The target is the cytochrome bc1 complex Rieske iron-sulfur subunit from Actinomycetes.

Target sequence: MGQITRRGVLIGGVALGGLSLSGCGGYPPPFGDRGGPEQGPRTPAPGQAGQGILDSADQIPVGGGKVYPTRQVVVTQPVQGVFKGFRAVCTHEGCLVNRVGNGTIDCPCHNSKFAITDGSVRQGPATKPLESKTVTVDTGQVRLLD

Starting binder sequence: SNFNDYKVLKELKEVIEEMEEVIEEKPESQISEEAREQFEVIKEAFSAMKIEDGKIKLRPDKTGYAVANPSVLKASAIQLLKEIRN

This is the structural model for those sequences.
């Protein structure tokens, strides 16, 4: 009679799917394949002191914008060659905005929308505009100045 | 050089003034809301610029638009002027 088996062993880890990889202190970011325009800054972060390069200016759609979640910033380009920065934190309940489209910056939590021009509320439930963030563009690079 | 930057700002100001005149002359229904918003962006971007050390710069203590290339902003303004005139 082979009865070993049954030890419902444990938490044998099934519940922890995923961890099979073990081995790594430096896990990669959870979303490994972000081929899209939203990429972390490629330029080395000399910029925390030098006011951090966010991206190349040509990566920011005209009439649109790009969200930088790790820096909690969204940069818009309402008119060719004109850029504006905003804090990517929705003023309703603090969710991060996650998309720019159709002239607005969109929060996914309750569908608040903010204008790409000045961060003003275009659709509630938020009632306050996004906080402005100072950016500069120099030599084709967008920098966050805080 | 400094003179070129000064010229770009002067010409941009003239384009903005001309757009103001066109907008005042035309009925509100003949100028789209999008064009009016783009014009306000251009005006705000212009107002945030100054010449410092011979170069065009944003004012350091203003939260405003960043302008990648003042000549591109002038070209954008000229294009918008053409659109609202037609």
């Amino acid at each position: 009679m082979g009865q070993i088996t049954r030890r419902g062993v444990l938490i044998g880890g099934v519940a922890l799917g995923g961890l099979s990889l073990s081995g790594c202190g430096g896990y990669p970011p959870p979303f490994g394949d972000r081929g899209g325009p939203e990429q972390g800054p490629r330029t080395p972060a000399p910029g925390q002191a030098g006011q951090g390069i966010l991206d190349s200016a040509d990566q920011i759609p005209v009439g649109g914008g790009k969200v930088y979640p790790t820096r909690q910033v969204v940069v818009t380009q309402p008119v060719q060659g004109v850029f504006k920065g905003f804090r990517a934190v929705c003023t309703h309940e603090g969710c991060l905005v996650n998309r720019v489209g159709n002239g607005t910056i969109d929060c996914p939590c309750h569908n608040s929308k903010f204008a790409i021009t000045d961060g003003s509320v275009r659709q509630g439930p938020a009632t306050k505009p996004l906080e402005s963030k100072t950016v500069t563009v120099d030599t084709g690079q967008v920098r966050l100045l805080d | 050089s400094n003179f070129n930057d000064y010229k770009v700002l002067k010409e941009l100001k003239e384009v903005i003034e001309e757009m103001e005149e066109v907008i005042e002359e035309k009925p509100e229904s003949q100028i789209s809301e999008e064009a009016r918003e783009q014009f306000e962006v251009i005006k705000e971007a212009f107002s945030a610029m100054k010449i410092e050390d011979g170069k065009i710069k944003l004012r350091p203590d203003k939260t405003g638009y960043a302008v990648a290339n003042p000549s591109v902003l002038k070209a954008s303004a000229i294009q918008l002027l053409k659109e609202i005139r037609n």

Every structure and binding outcome here comes from computation, and none has been measured in an experiment.

## Trial 1: Binder position 41

Q: Val41, in the binder's second helix, packs against target Pro78, Val79, Val82 and Thr117. With V41I, would the binder hold the target more firmly?

A: No, far less firmly, by prediction, so the starting design remains the incumbent, the best so far. Ile41 keeps its other partners but loses target Val79. The extra carbon may disturb the fit, though that hardly explains so large a drop.

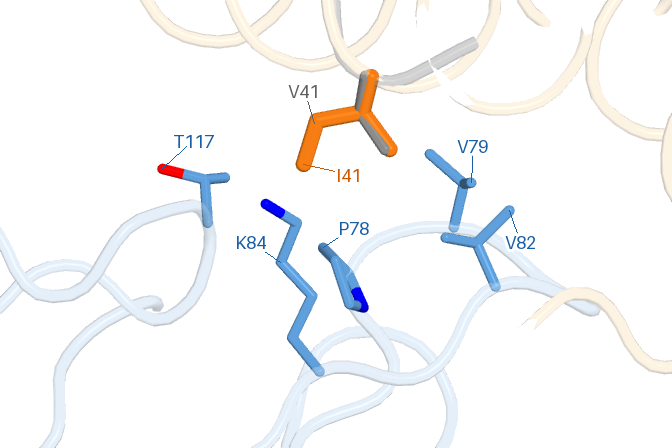
V41I near target Pro78, Val79, Val82 and Thr117, with the old binder laid onto the new pose, the old side chain gray, the new one orange and target residues blue. In every panel, a dashed line is a polar contact in that particular model; the text follows the consensus of the predictions, so the two can differ.

## Trial 2: Binder positions 66, 72 and 73

Q: Binder loop residue Ala66 forms a backbone hydrogen bond with target Phe83 and packs against Val135 and Thr136. In the third helix, Val72 rests on target Gln80 and Leu73 grazes target Val82. Does A66V/V72I/L73A improve the binder?

A: It appears not; predicted binding is about the same, and the incumbent stays. Val66 adds target Val137 to its contacts, Ile72 still meets Gln80, and Ala73 loses touch. Binder Thr63 gains a backbone hydrogen bond to target Lys84. Gains and losses may cancel.

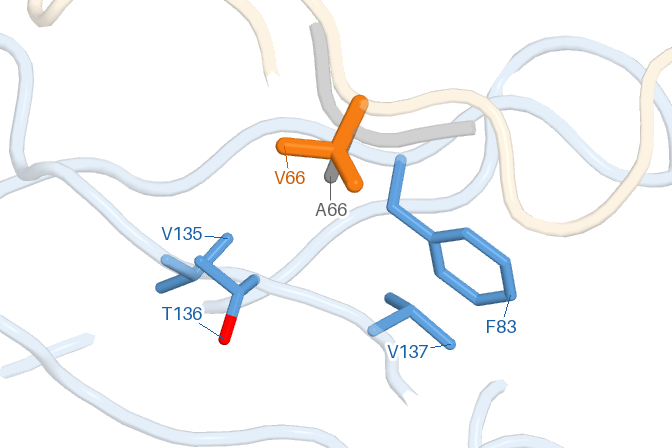
A66V beside target Phe83, Val135, Thr136 and Val137.

## Trial 3: Binder position 41

Q: Binder Val41 sits among target Pro78, Val79, Val82 and Thr117. Is V41H tolerated without loss of affinity?

A: No, predicted affinity falls steeply, and the mutation is dropped. The variant cannot be placed reliably on the target. Histidine's bulky, polar ring probably suits this mostly hydrophobic patch poorly.

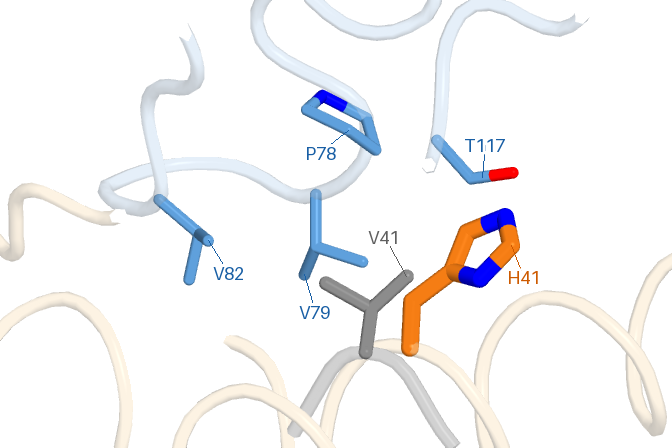
V41H with target Pro78, Val79, Val82 and Thr117.

## Trial 4: Binder position 67

Q: Val67, in the binder's loop, only brushes target Gly81 and Val137. Would V67F give a firmer hold?

A: No, the modelled hold is weaker, and the incumbent stands. Phe67 makes the same marginal contacts, while neighboring Ala68 comes off target Val137. The ring may nudge the loop without adding useful packing.

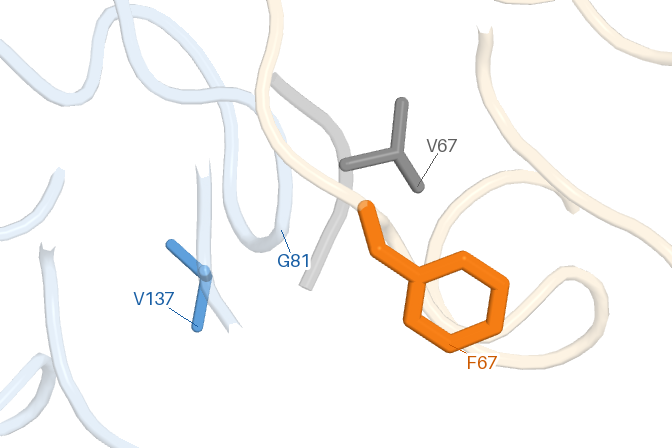
V67F near target Gly81 and Val137.

## Trial 5: Binder positions 42, 65 and 76

Q: Binder Ile42 packs against target Val79. Tyr65, in the loop, lies against target Val82, Lys84 and Thr117 and hydrogen-bonds to the Thr117 backbone. Ser76, in the third helix, hydrogen-bonds to the backbone of target Gln80. Is I42K/Y65M/S76A an improvement?

A: It appears not; predicted binding worsens greatly, and the set is discarded. Lys42 still reaches Val79, but Met65 loses Thr117 and Ala76 makes no lasting contact. Target Val82 loses binder Val41 and gains Leu73. Removing the hydrogen-bonding hydroxyls is a plausible cause, though no single mutation can be blamed.

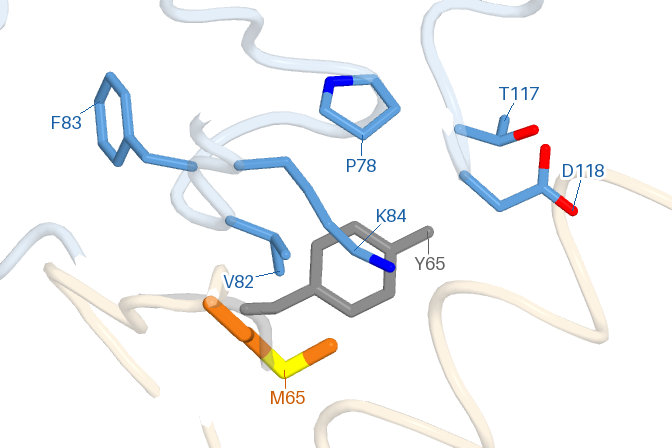
Y65M among target Val82, Phe83, Lys84 and Thr117.

## Trial 6: Binder positions 37, 38 and 44

Q: Along the binder's second helix, Glu37 forms a salt bridge with target Arg122, Gln38 packs against target Val79, and Glu44 grazes target Lys84. Does affinity survive E37R/Q38M/E44D?

A: Not fully; computed affinity declines, so the incumbent stays. Met38 keeps Val79 and binder Leu73 settles onto target Val82, but Arg37 and Asp44 find no stable partner. Putting a positive charge where the acid paired with Arg122 is the likeliest cost, although it is not tested alone.

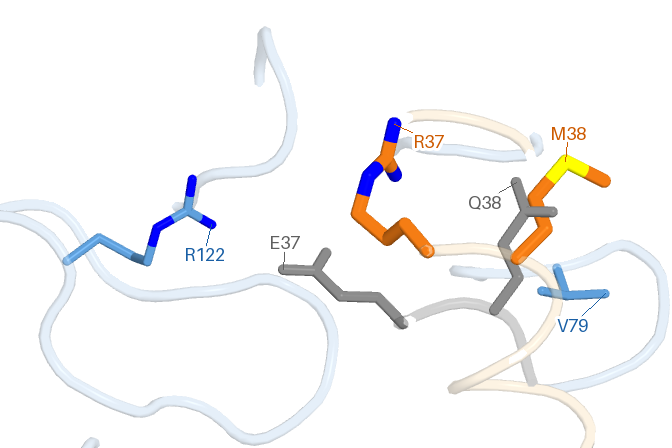
E37R and Q38M with target Val79 and Arg122.

## Trial 7: Binder positions 64, 68 and 76

Q: In the binder's loop, Gly64 skims target Phe83 and Lys84, while Ala68 pairs its backbone with target Gly81 and packs against Val137. Binder Ser76 hydrogen-bonds to target Gln80. Would G64Q/A68F/S76N grip more firmly?

A: No, the predicted grip is much weaker, and the mutations are set aside. No trustworthy bound arrangement emerges. Each mutation adds bulk close to the target, so crowding is possible, but their effects cannot be separated.

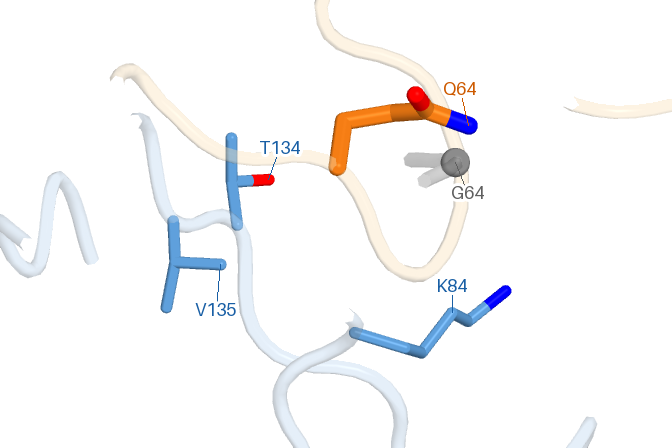
G64Q near target Lys84, Thr134 and Val135, with the variant laid onto the earlier design's pose.

## Trial 8: Binder position 69

Q: Binder loop residue Asn69 lightly touches target Gly81. Is the binder improved by N69H?

A: It appears not; modelled binding worsens, and Asn69 is kept. His69 has no consistent contact, and binder Ala68 again loses target Val137. Asparagine may help shape the loop where it leads into the third helix.

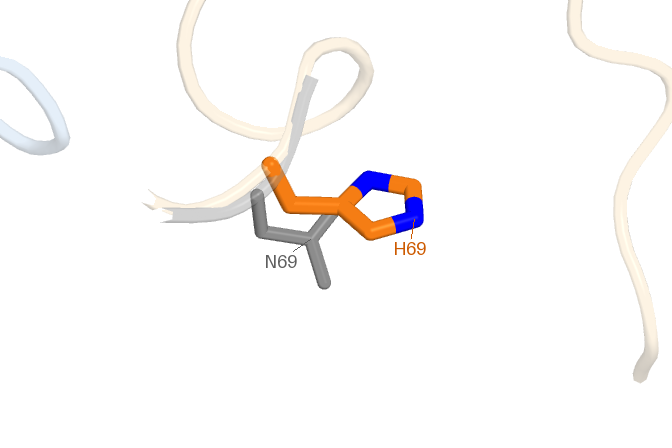
N69H, with no target residue close enough to draw.

## Trial 9: Binder positions 42, 65 and 69

Q: Binder Ile42 rests on target Val79, and Asn69 brushes target Gly81. Binder Tyr65 packs against target Val82, Lys84 and Thr117, with a hydrogen bond to the last. Is I42N/Y65F/N69E tolerated?

A: No, affinity is predicted to fall, and the incumbent holds. Asn42 scarcely reaches Val79, Phe65 retains only Lys84, and Glu69 loses contact. Binder Ala68 trades target Val137 for packing on Gly81. Phenylalanine lacks the hydroxyl that probably anchors the tyrosine ring, but the other mutations may share the blame.

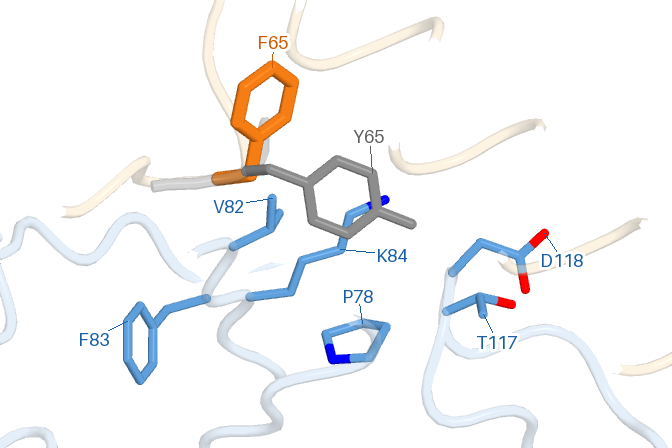
Y65F among target Val82, Phe83, Lys84 and Thr117.

## Trial 10: Binder position 63

Q: Thr63, in the binder's loop, makes glancing contact with target Ser132 and Thr134. With T63I, would the binder hold on more firmly?

A: No, less firmly in the prediction, so Thr63 stays. Ile63 does pack against Thr134, so the contacts do not explain the loss. A polar side chain may better suit this hydroxyl-bearing edge.

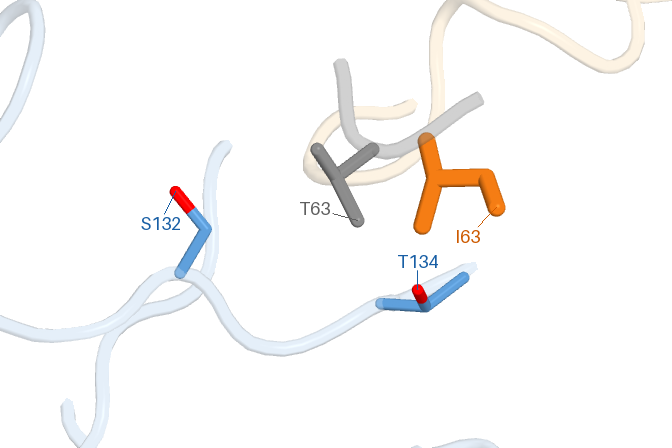
T63I beside target Ser132 and Thr134.

## Trial 11: Binder position 9

Q: Leu9, in the binder's first helix, has no persistent contact with the target. Does L9Y make a better binder?

A: It appears so; predicted binding improves, and this variant becomes the incumbent. Tyr9 also stays clear of the target, so direct contacts offer no explanation. It may act through the binder's own fold.

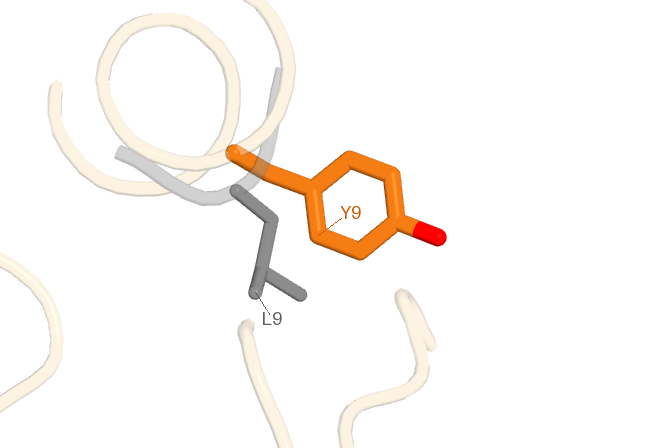
L9Y, with no target residue near enough to show.

## Trial 12: Binder position 62

Q: Binder loop residue Lys62 has no regular partner on the target. Can K62A be made without losing affinity?

A: No, computed affinity drops, and the L9Y design remains the incumbent. Ala62 makes no lasting contact either. Binder Glu44 gains a salt bridge with target Lys84, but Tyr65 loses its packing on target Val82 and its hydrogen bond to Thr117. Lys62 may help position the loop that carries Tyr65.

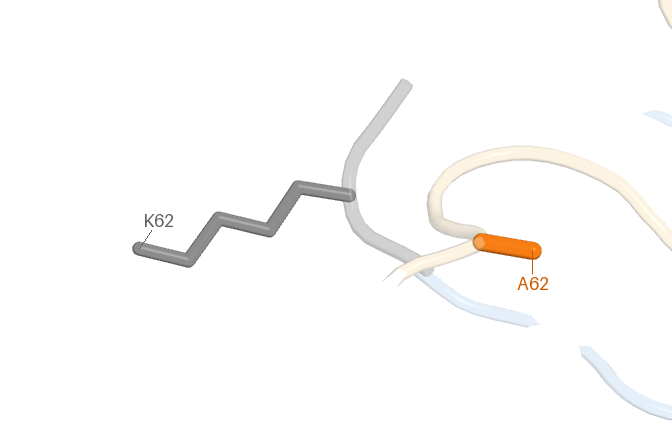
K62A, with the old binder laid onto the new pose and no target residue within drawing range.

## Trial 13: Binder position 68

Q: In the incumbent, Ala68 shares a backbone hydrogen bond with target Gly81 and packs against Gly81 and Val137. Would A68S hold the target more firmly?

A: Yes, more firmly, by prediction, and A68S joins L9Y in the incumbent. Ser68 keeps the backbone bond and the Val137 contact, though it no longer packs against Gly81. Serine is probably small enough to fit while offering a hydroxyl to the nearby target backbone.

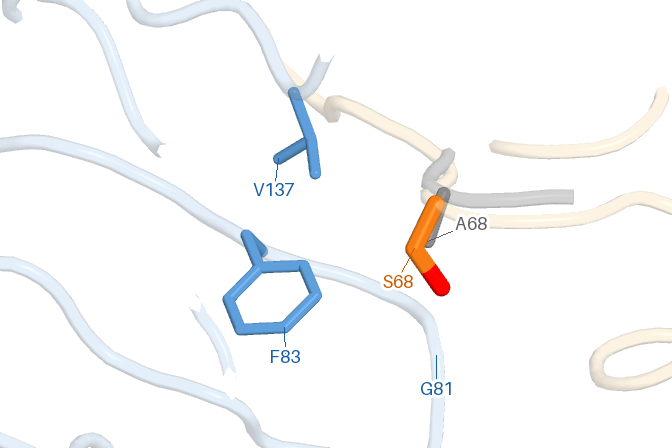
A68S with target Gly81, Phe83 and Val137.

## Trial 14: Binder positions 34, 40 and 61

Q: Glu34 and Glu40 in the binder's second helix, and Asp61 in its loop, all lack stable target contacts. Is the binder improved by E34K/E40R/D61E?

A: It appears so; modelled binding strengthens, and all three mutations enter the incumbent. Lys34 and Arg40 stay off the target, and Glu61 just brushes target Thr134, which explains little. The more positive surface might help electrostatically, but no mutation can be credited individually.

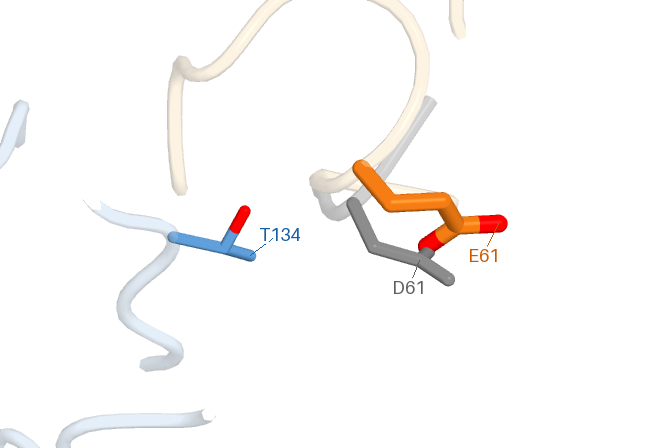
D61E near target Thr134.

## Trial 15: Binder position 83

Q: Glu83, late in the binder's third helix, does not consistently touch the target. Is E83A tolerated without loss of affinity?

A: Yes, predicted affinity is about unchanged, but without a gain the incumbent stays. Ala83 is likewise out of contact, and alanine generally sits comfortably in a helix.

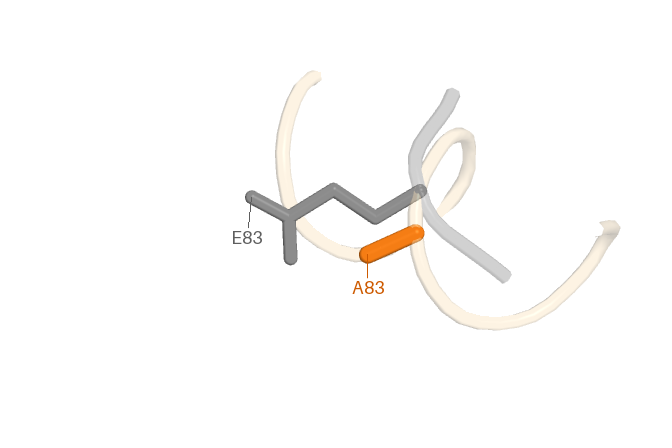
E83A, with no target residue close enough to draw.

## Trial 16: Binder position 66

Q: Binder Ala66 pairs its backbone with target Phe83 and packs against Val135 and Thr136. Would A66K tighten the hold?

A: No, the hold is expected to loosen, and Ala66 is retained. Lys66 keeps the same contacts, so they do not account for the result. A long, charged side chain may fit beside Val135 less well than alanine, or than the valine tolerated within trial 2.

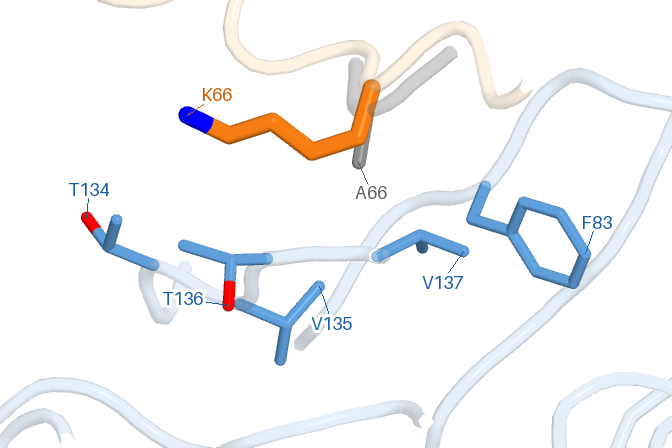
A66K beside target Phe83, Val135, Thr136 and Val137.

## Trial 17: Binder position 41

Q: In the current incumbent, Val41 packs against target Val79, Val82 and Thr117. Does V41I improve this binder?

A: It appears not; predicted binding is about level, and Val41 stays. Ile41 keeps those partners and adds target Pro78, while binder Pro60 meets target Thr134. The same mutation is very costly in trial 1, where Val79 is lost, so its effect seems to depend on the rest of the binder.

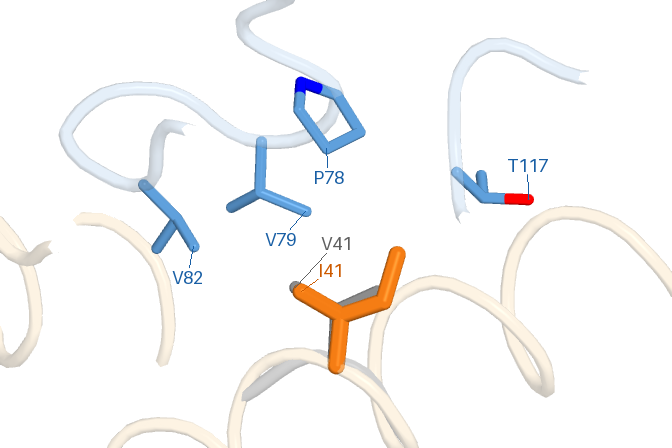
V41I near target Pro78, Val79, Val82 and Thr117, with the old binder laid onto the new pose.

## The overall result

The best design is the incumbent from trial 14, carrying L9Y/E34K/E40R/D61E/A68S. It is predicted to bind far better than the start, with a confidently modelled interface. In that model, Ser68 makes an additional hydrogen bond to the backbone of target Gly81.

Final binder sequence: SNFNDYKVYKELKEVIEEMEEVIEEKPESQISEKAREQFRVIKEAFSAMKIEDGKIKLRPEKTGYAVSNPSVLKASAIQLLKEIRN

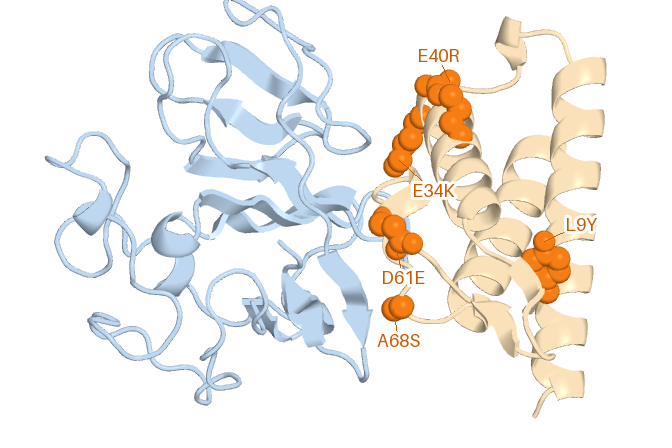
The whole final complex, with the target pale blue, the binder pale orange and side chains that differ from the start as orange spheres.

## What the predictions favor

On the binder's second helix, the predictions favor compact hydrophobic residues against target Val79, Val82 and Thr117: Val41, Ile42 and Ala45, with Gln38 alongside. An acid at 37 pairs with target Arg122. Histidine at 41 is strongly disfavored, and isoleucine there is neutral at best.

In the binder's loop, they favor Tyr65, whose ring packs against target Val82 and Lys84 while its hydroxyl reaches the Thr117 backbone. Small residues suit 66 and 68, whose backbones pair with target Phe83 and Gly81, and serine outperforms alanine at 68. In the third helix, Val72 and the Ser76 hydroxyl hold target Gln80.

Changes to avoid include lysine at binder position 66 and the tested replacements of Lys62, Thr63, Val67 and Asn69, even though those four touch the target little or not at all. Away from the interface, the predictions favor Tyr9 and the combination of Lys34, Arg40 and Glu61, for reasons the contacts leave open.